The target is a C-CAP/cofactor C-like domain-containing protein from Nematocida.

Target sequence: MPSTLESLLKSYKELEIAKSKYEKGLIKEKIRELEASLKINPIPAVSKEVQVSRILTIENTQKRIDKVLRLENVDKKELNIEEEYDTARIANITECTLHLRTAHSTHISQTRNSILYIMAQQIRLYGCADLIIYAYTATGVFIEDSVNIQVLEYLPDTLPPYKNNLSMHDFNAVNTI
Starting binder, the first baseline: SEESRRRLRELVRKYPDEFAYMAEKAVENGGNLLYYYRKIKKFVKSVIPNLSEDFELAILEYAVETYNLLQ

The two are predicted to dock like this:
């Protein structure tokens, strides 16, 4: 007999292929019943501090000391950052061309109308608009509260030990299931 | 299966920041379990090809366990 988890997975897959509103409604009701059987409750949107702390206890024990670049409030410049940082935090950049290389992550916020050449394990965007990103990443680009983002392939002079991954992971605001 | 659970745990250790981010977004955006599962699945698919159904079940199990910890 299938487990509750197996039944839930099957129902999730059925929901993806359901064509009518009526079929989707029946499947959603079955999903609610299966989730109730697993004692799953909705996550409160405002109560994140405690819950994120609980997640961090799931054996993510590798700690690193980051050499961090912060670059903020730049307009209409060409910036070639030659030094490799561990992490970069880029904020409020407008009409710029930027070249940057990090060993771990590059975080970009409140940036618009710019062309970026980035090598990083991951790229995170928050509150950005009208960007062209030439990227070489291990895990792709994570996109939140951003519009009109184009990701293109970029081949740096010295390649890191991973294959390029140009995946775009959409985390813009969620309105529905 | 234990093999799929072990492989998934290895991915979590390899990409801890990405998994933490996905958990954070599940909390911040009022995401439900389906939303959280789908984000994890898409991420895993982007870093390993060809997910078996057994591996998808391991991902759902992981999502349920960590989602319950978010309560």
């Amino acid at each position: 007999m299938p487990s509750t988890l197996e039944s839930l997975l099957k129902s999730y897959k059925e929901l993806e292929i359901a064509k009518s509103k009526y079929e989707k409604g029946l499947i959603k009701e079955k999903i609610r019943e299966l989730e109730a059987s697993l004692k799953i409750n909705p996550i409160p949107a405002v109560s994140k501090e405690v819950q994120v702390s609980r997640i961090l206890t799931i054996e993510n024990t590798q700690k690193r000391i980051d050499k961090v670049l912060r670059l903020e409030n730049v307009d209409k410049k060409e910036l070639n950052i030659e030094e490799e940082y561990d992490t970069a935090r880029i904020a409020n950049i407008t009409e710029c061309t930027l070249h940057l290389r990090t060993a771990h992550s590059t975080h970009i916020s409140q940036t618009r109308n710019s062309i970026l050449y980035i090598m990083a394990q991951q790229i995170r965007l928050y509150g950005c608009a009208d960007l062209i990103i030439y990227a070489y990443t291990a895990t792709g680009v994570f996109i939140e509260d951003s519009v009109n983002i184009q990701v293109l392939e970029y081949l740096p002079d010295t390649l890191p030990p991973y294959k390029n991954n140009l995946s775009m992971h959409d985390f813009n605001a969620v309105n529905t299931i | 299966s234990e093999e799929s659970r072990r492989r998934l745990r290895e991915l979590v250790r390899k990409y801890p920041d990405e998994f933490a981010y996905m958990a954070e977004k599940a909390v911040e955006n009022g995401g439900n379990l389906l939303y959280y599962y789908r984000k994890i699945k898409k991420f895993v698919k982007s870093v390993i090809p060809n997910l078996s159904e057994d591996f998808e079940l391991a991902i759902l199990e992981y999502a349920v366990e960590t989602y319950n910890l978010l309560q």

Every structure here, and the direction of every change in binding, is a computed prediction that no measurement has confirmed.

## Round 1: N32D

This mutation swaps a neutral side chain for an acidic one in the loop between binder helices 2 and 3. Computed against the baseline, N32D is negative for binding. In the baseline, N32 only grazes target I177, and D32 keeps no lasting contact at all. Elsewhere, binder E28 no longer rests against target K48, and binder L70 loses its backbone H-bond to Q51. These are modest losses, and the contacts do not make clear why the loop change should cause them. The baseline stays as it was.

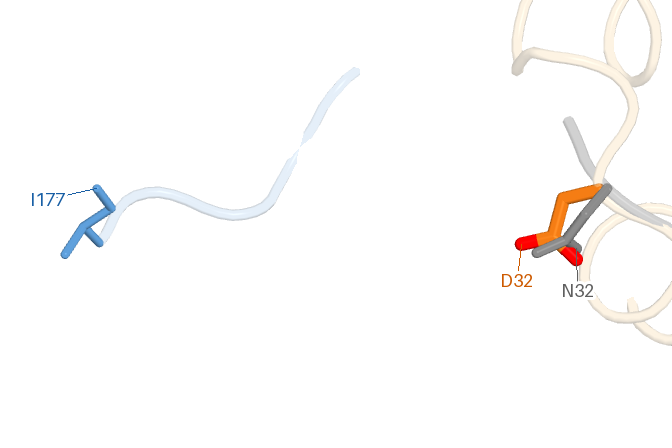
Close-up of N32D near target residue I177, with the old side chain in gray, the new one in orange and the target's residues in blue. Each close-up shows one of several predicted models, with close polar atoms joined by dashes; some don't hold up in repeat predictions, and the text doesn't count them.

## Round 2: N68G

N68 sits late in binder helix 4, lightly touching target L38, K39 and I40. In comparison to the baseline, the binder carrying N68G shows a large predicted loss of affinity for the target. G68 touches nothing, and contacts from helix 2 and the loop before it go too: Y15 leaves T139, D17 loses its backbone H-bond to R124, and E18 its H-bond to Q122. Glycine has no side chain and is a poor helix former, so a less stable helix 4 may be part of the cause. The baseline is unchanged.

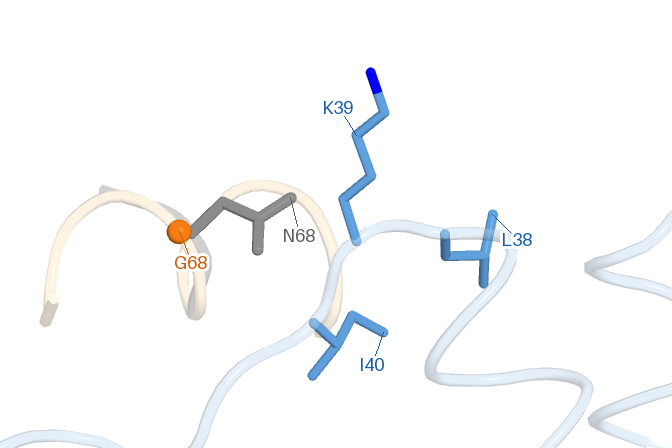
Close-up of N68G near target residues L38, K39 and I40.

## Round 3: E28R/Y37F/V47F/L60D

Four mutations fall on helices 2, 3 and 4. Note on this variant: it is predicted to weaken affinity for the target. E28 had a salt bridge with target K48, and R28 finds no partner. F37 keeps Y37's place against L9 and Y12, while F47 settles on T139, which V47 only brushed. L60 had lain among L5, L8, L9 and Y12; D60 keeps only L9. The binder also shifts in its site. An acid among greasy side chains is a plausible weakness, but the four changes cannot be separated. None is kept.

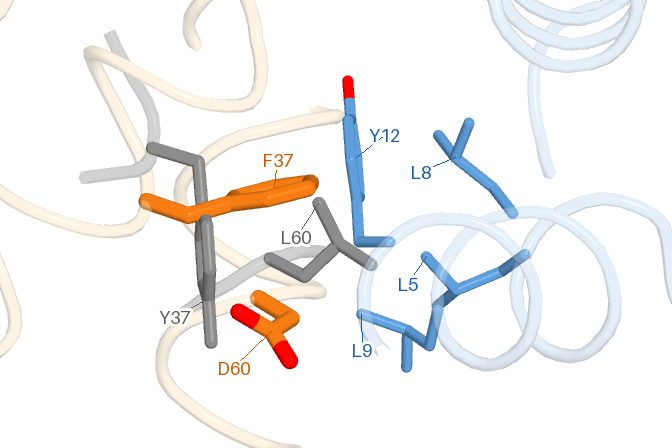
Close-up of L60D and Y37F near target residues L5, L8, L9 and Y12.

## Round 4: K42I/V47Y/T66S/Y67S

Two mutations lie on helix 3 and two on helix 4. The predicted grip of this variant on the target loosens greatly. K42's side chain had an H-bond to the backbone of target M168; I42 lies against F171 instead. Y47 has only a faint contact with T139. On helix 4, T66 had touched I55 and Y67 had covered I40 and I43, but both serines are left without contacts. Serine is too small to replace tyrosine's broad ring, which may contribute. The whole binder adopts a different pose, so no single mutation can be blamed. The baseline stands.

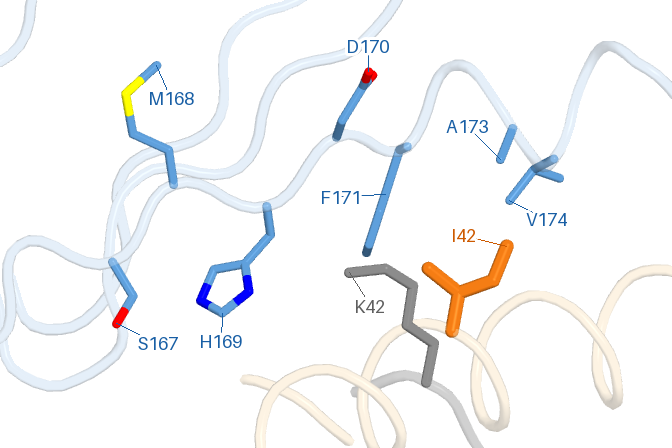
Close-up of K42I near target residues S167, M168, H169, D170, F171, A173 and V174.

## Round 5: D17E/L60R/L70S/Q71W

One mutation is on helix 2, and three are at or near the binder's C-terminal end. The interaction between the target and this variant suffers, by prediction. D17 had a salt bridge with target R64; E17 gives that up for an H-bond to Q122, though its backbone H-bond to R124 survives. R60, S70 and W71 all lose touch with the target. Gone with them are L60's greasy contacts, L70's place against I43, Q51 and I55, and Q71's H-bond to the backbone of N41. Losing two leucines from greasy surroundings may matter most, though the group does not prove it. The baseline is retained.

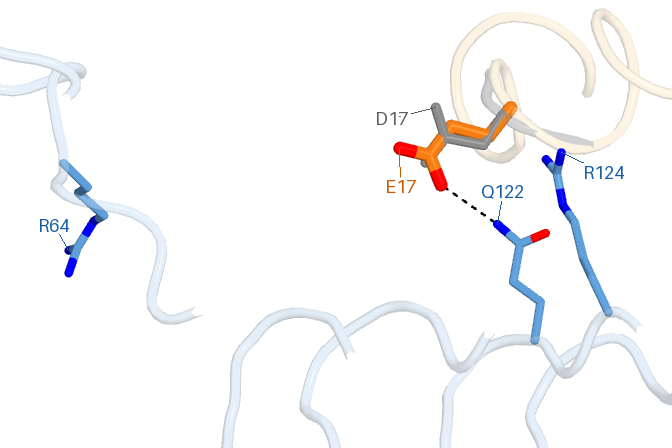
Close-up of D17E near target residues R64, Q122 and R124.

## Round 6: E56D

E56, on helix 4, rests against target L9 and forms a salt bridge with K13. In the presence of E56D, binding to the target appears unaffected in the prediction. D56 keeps both contacts and also lies against K13. Small losses appear elsewhere, at E18's H-bond to Q122 and Q71's contact with N41. Aspartate is shorter by one carbon but carries the same charge, which probably explains why so little changes. With no gain, the mutation is not carried forward.

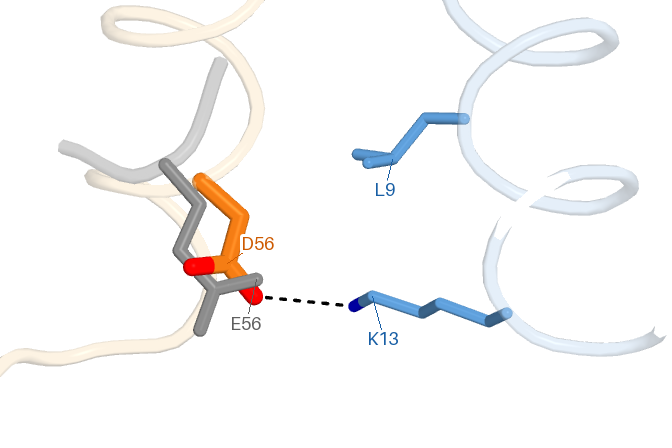
Close-up of E56D near target residues L9 and K13.

## Round 7: E61D

This is the same exchange of acids, further along helix 4. Computed against the baseline, E61D is flat for binding. E61 lies against target L5, and so does D61. Since charge and contact are both preserved, a neutral result is unsurprising. The baseline keeps E61.

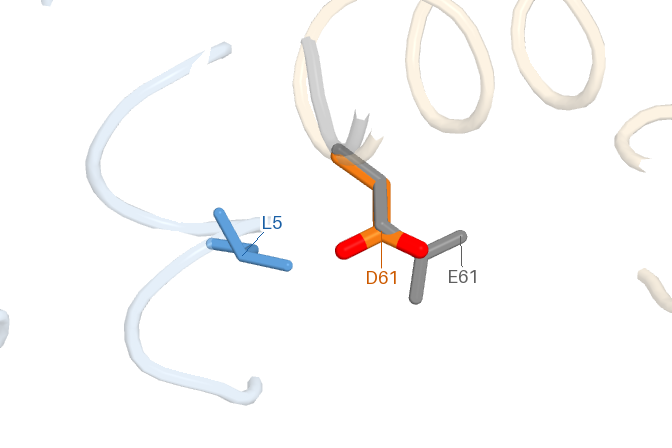
Close-up of E61D near target residue L5.

## Round 8: E24A/E28A/E53R/L57M

Helix 2 loses two acids here, while helix 4 takes an arginine and a methionine. In comparison to the baseline, this variant shows a large predicted loss of affinity for the target. A24 no longer reaches V52, and A28 gives up the salt bridge with K48 for a faint touch on Q51. E53 had a salt bridge with target K13; R53 sets like charge beside it. M57 holds L57's position against L5, E6 and L9. The binder shifts, and E18 loses its contacts with T139. Repulsion at K13 is a likely contributor, but not an isolated one. The baseline stays.

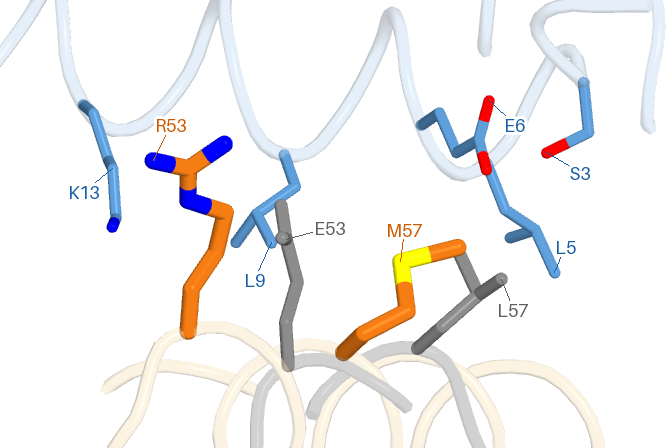
Close-up of L57M and E53R near target residues S3, L5, E6, L9 and K13.

## Round 9: L69D

L69, near the end of helix 4, rests against target I58, and its backbone has an H-bond to R54. Note on L69D: it is predicted to weaken affinity for the target by a wide margin. D69 keeps neither contact. The binder shifts, and although E24 gains a salt bridge with R124 and K39 one with E144, contacts from Y15, D17 and E18 disappear. A charged side chain is a poor substitute for leucine beside I58, which may be what unsettles this end. The baseline keeps L69.

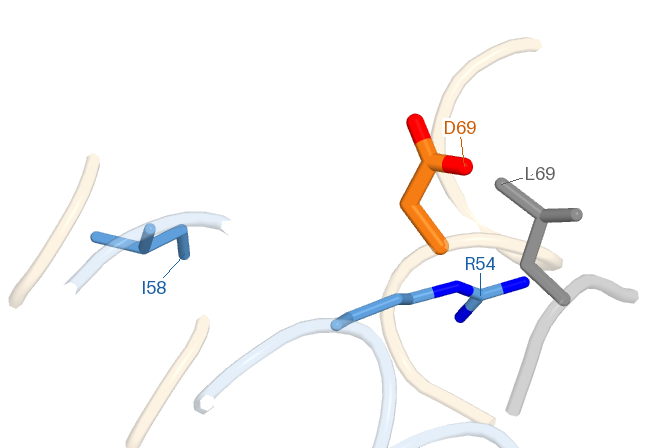
Close-up of L69D near target residues R54 and I58.

## Round 10: P16S/Y21D/K25F/T66F

Three mutations are on helix 2 and one on helix 4. The predicted grip of this variant on the target loosens greatly, and the model cannot place the binder reliably enough for its new contacts to be read. In the baseline, P16 touches nothing, Y21 lies against R124, F142 and F171, K25 has a salt bridge with E144, and T66 meets I55. Replacing aromatic Y21 with an acid and removing K25's charge both look costly, but they arrive together. None is adopted.

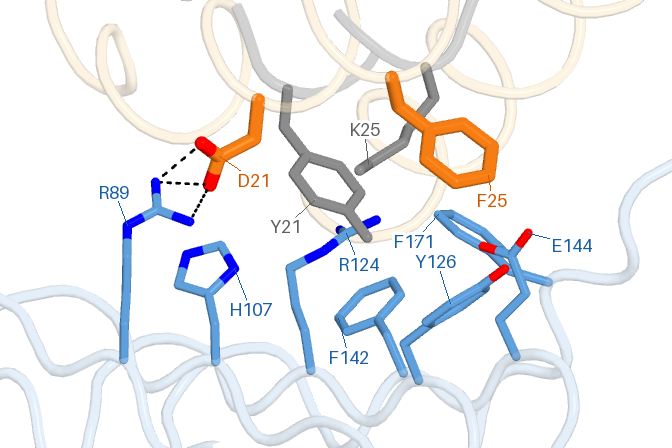
Close-up of Y21D and K25F near target residues R89, H107, R124, Y126, F142, E144 and F171.

## Round 11: N29Q/K41E/F43Y/L60T

These mutations span helices 2, 3 and 4. The interaction between the target and this variant suffers badly in the prediction, again without a trustworthy pose. In the baseline, N29 rests against V174, K41 brushes E16, F43 covers T139, F142 and H169, and L60 fills its greasy surroundings. K41E puts an acid near acidic E16, and L60T shortens a greasy side chain; either could hurt, and the round cannot say which does. The baseline holds.

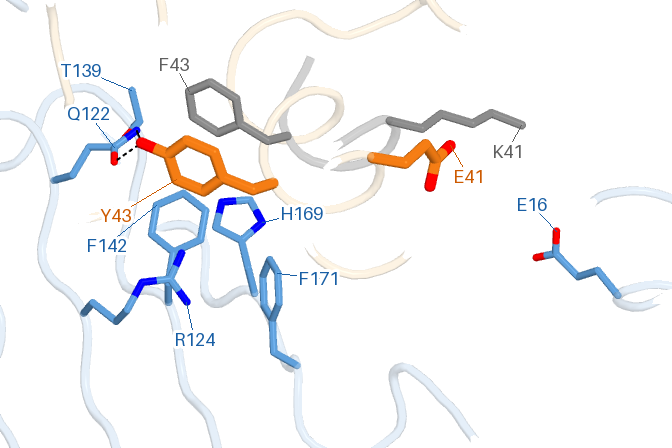
Close-up of F43Y and K41E near target residues E16, Q122, R124, T139, F142, H169 and F171.

## Round 12: L33Q

L33, at the start of helix 3, lies against target E35 and I40. In the presence of L33Q, binding to the target appears strongly diminished in the prediction, and no dependable pose emerges. The single change makes the cause easier to locate: a polar amide probably suits the contact with I40 less well than leucine does. L33 remains in the baseline.

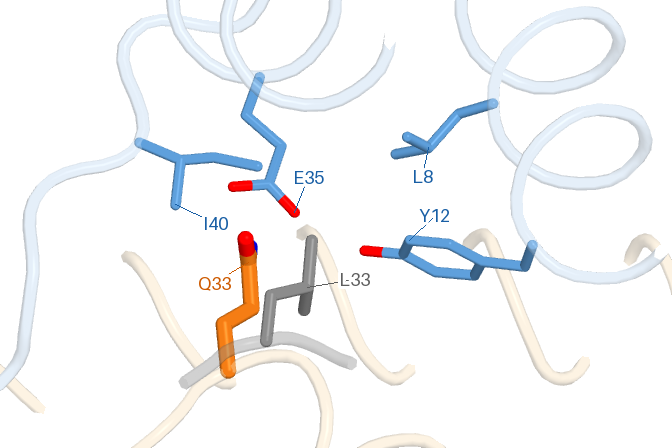
Close-up of L33Q, laid onto the earlier design's pose, near target residues L8, Y12, E35 and I40.

## Round 13: Y21E

Here position 21 on helix 2 changes alone. Computed against the baseline, Y21E is strongly negative for binding, and the binder's placement is uncertain. Y21 had rested against target R124, F142 and F171. Glutamate has no aromatic ring to set against the two phenylalanines, which likely explains much of the loss. Y21 stays.

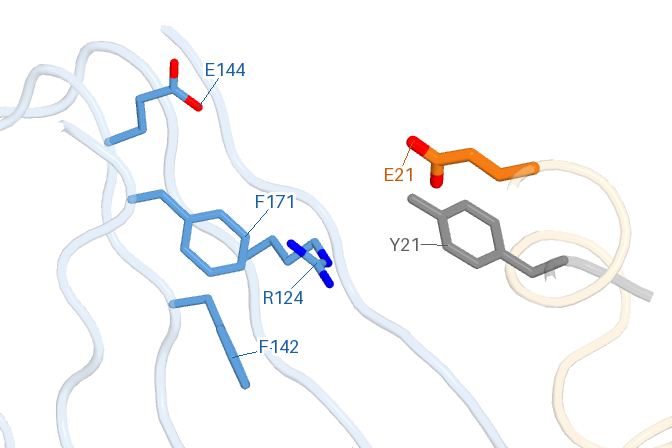
Close-up of Y21E near target residues R124, F142, E144 and F171.

## Round 14: G31I/K42S/F43H/Y67I

One mutation is in the loop before helix 3, two are on that helix and one is on helix 4. In comparison to the baseline, this variant shows a predicted loss of affinity for the target. I31 loses G31's faint touch on I43. S42 gives up the H-bond to M168's backbone and only skims H169. H43 keeps T139 but not F142 or H169, and I67 keeps I40 but not I43. Histidine is more polar than phenylalanine, so it may suit F142 less well, though the loss is shared among four changes. The baseline stays.

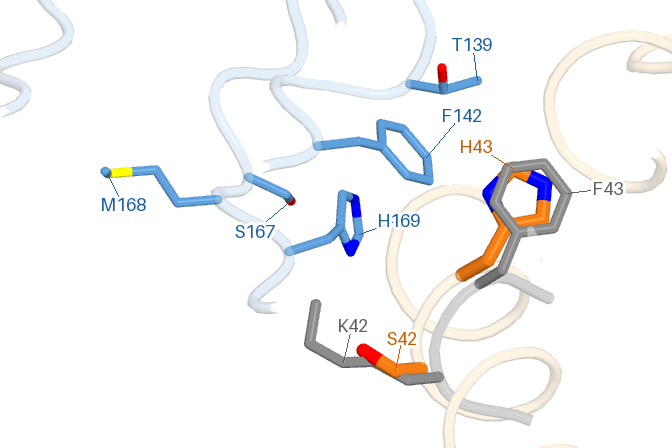
Close-up of F43H and K42S near target residues T139, F142, S167, M168 and H169.

## Round 15: K42L

Position 42, on helix 3, now changes alone. Note on K42L: it is predicted to improve affinity for the target. Yet L42 has no lasting contact with the target, and K42's H-bond to the backbone of M168 is gone. The one gain is elsewhere, where binder P16 now meets T61. These contacts do not explain the improvement. K42L joins the baseline, and later rounds build on it.

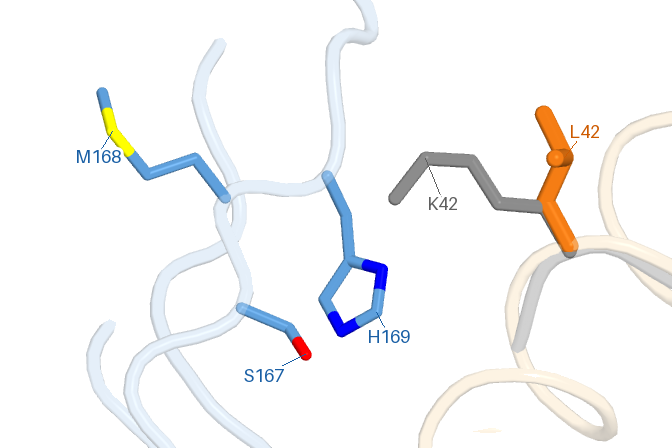
Close-up of K42L near target residues S167, M168 and H169.

## Round 16: E18K/Y21K/E61D/Q71E

Two mutations are on helix 2, one is on helix 4 and one is in the C-terminal loop. The predicted grip of this variant on the target loosens greatly, with no reliable pose to inspect. In the baseline, E18 has H-bonds to Q121 and T139, Y21 covers R124, F142 and F171, E61 touches L5, and Q71 has an H-bond to N41. Y21K again puts charge where an aromatic ring had been, a likely but unisolated cause. The baseline, with L42, is unchanged.

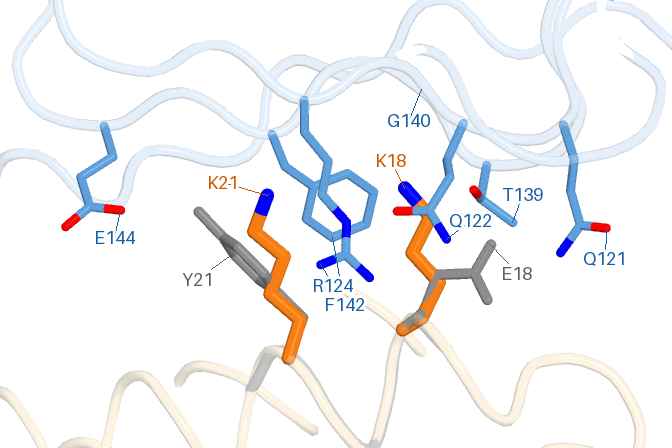
Close-up of E18K and Y21K, laid onto the earlier design's pose, near target residues Q121, Q122, R124, T139, G140, F142 and E144.

## Round 17: N29R/Y35F/R38E/Y67L

One mutation is on helix 2, two are on helix 3 and one is on helix 4. The interaction between the target and this variant benefits, by prediction. R29 forms a salt bridge with target E144 and an H-bond to the backbone of F171, where N29 had only a backbone H-bond to N175. F35 settles against F171. R38E looks unfavorable, trading a salt bridge with E16 for like charge, and L67 touches I40 and I43 only lightly. The new charge pairing at E144 may help, but the four changes are not separated. All four join L42 in the baseline.

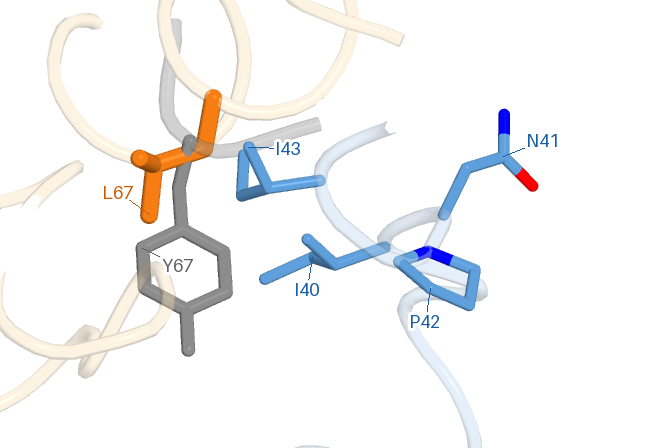
Close-up of Y67L near target residues I40, N41, P42 and I43.

## The final design

The best design of the run carries N29R, Y35F, R38E, K42L and Y67L, and is predicted to bind better than the start.

Final binder: SEESRRRLRELVRKYPDEFAYMAEKAVERGGNLLFYYEKIKLFVKSVIPNLSEDFELAILEYAVETLNLLQ

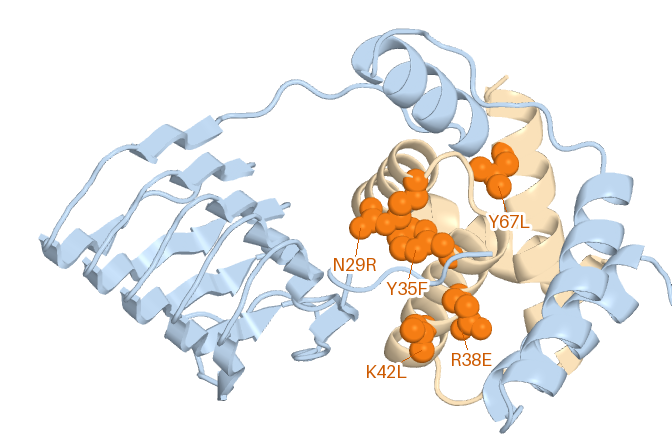
The whole final complex, with the target in pale blue, the binder in pale orange and the side chains that differ from the start as orange spheres.

## What this target wants from a binder

The predictions favor greasy or aromatic side chains where the binder meets the target's own. The clearest cases are Y21 against F142 and F171, L33 against I40, and L69 against I58, since single changes to glutamate, glutamine and aspartate there are each costly. L60 and F43 look similar, but their replacements were only tried in groups.

Charge should be matched. Acids at 53 and 56 suit target K13, and aspartate serves as well as glutamate at 56. Basic residues at 25 and 29 face E144, though neither is tested alone. An acid at 61 can be either one.

Glycine at 68 and aspartate at 32 are best avoided. Leucine at 42 is favored over lysine for reasons the contacts do not show; isoleucine and serine there appear only in losing groups. E38 sits near acidic E16 in the final design, and whether it helps or is merely tolerated remains open.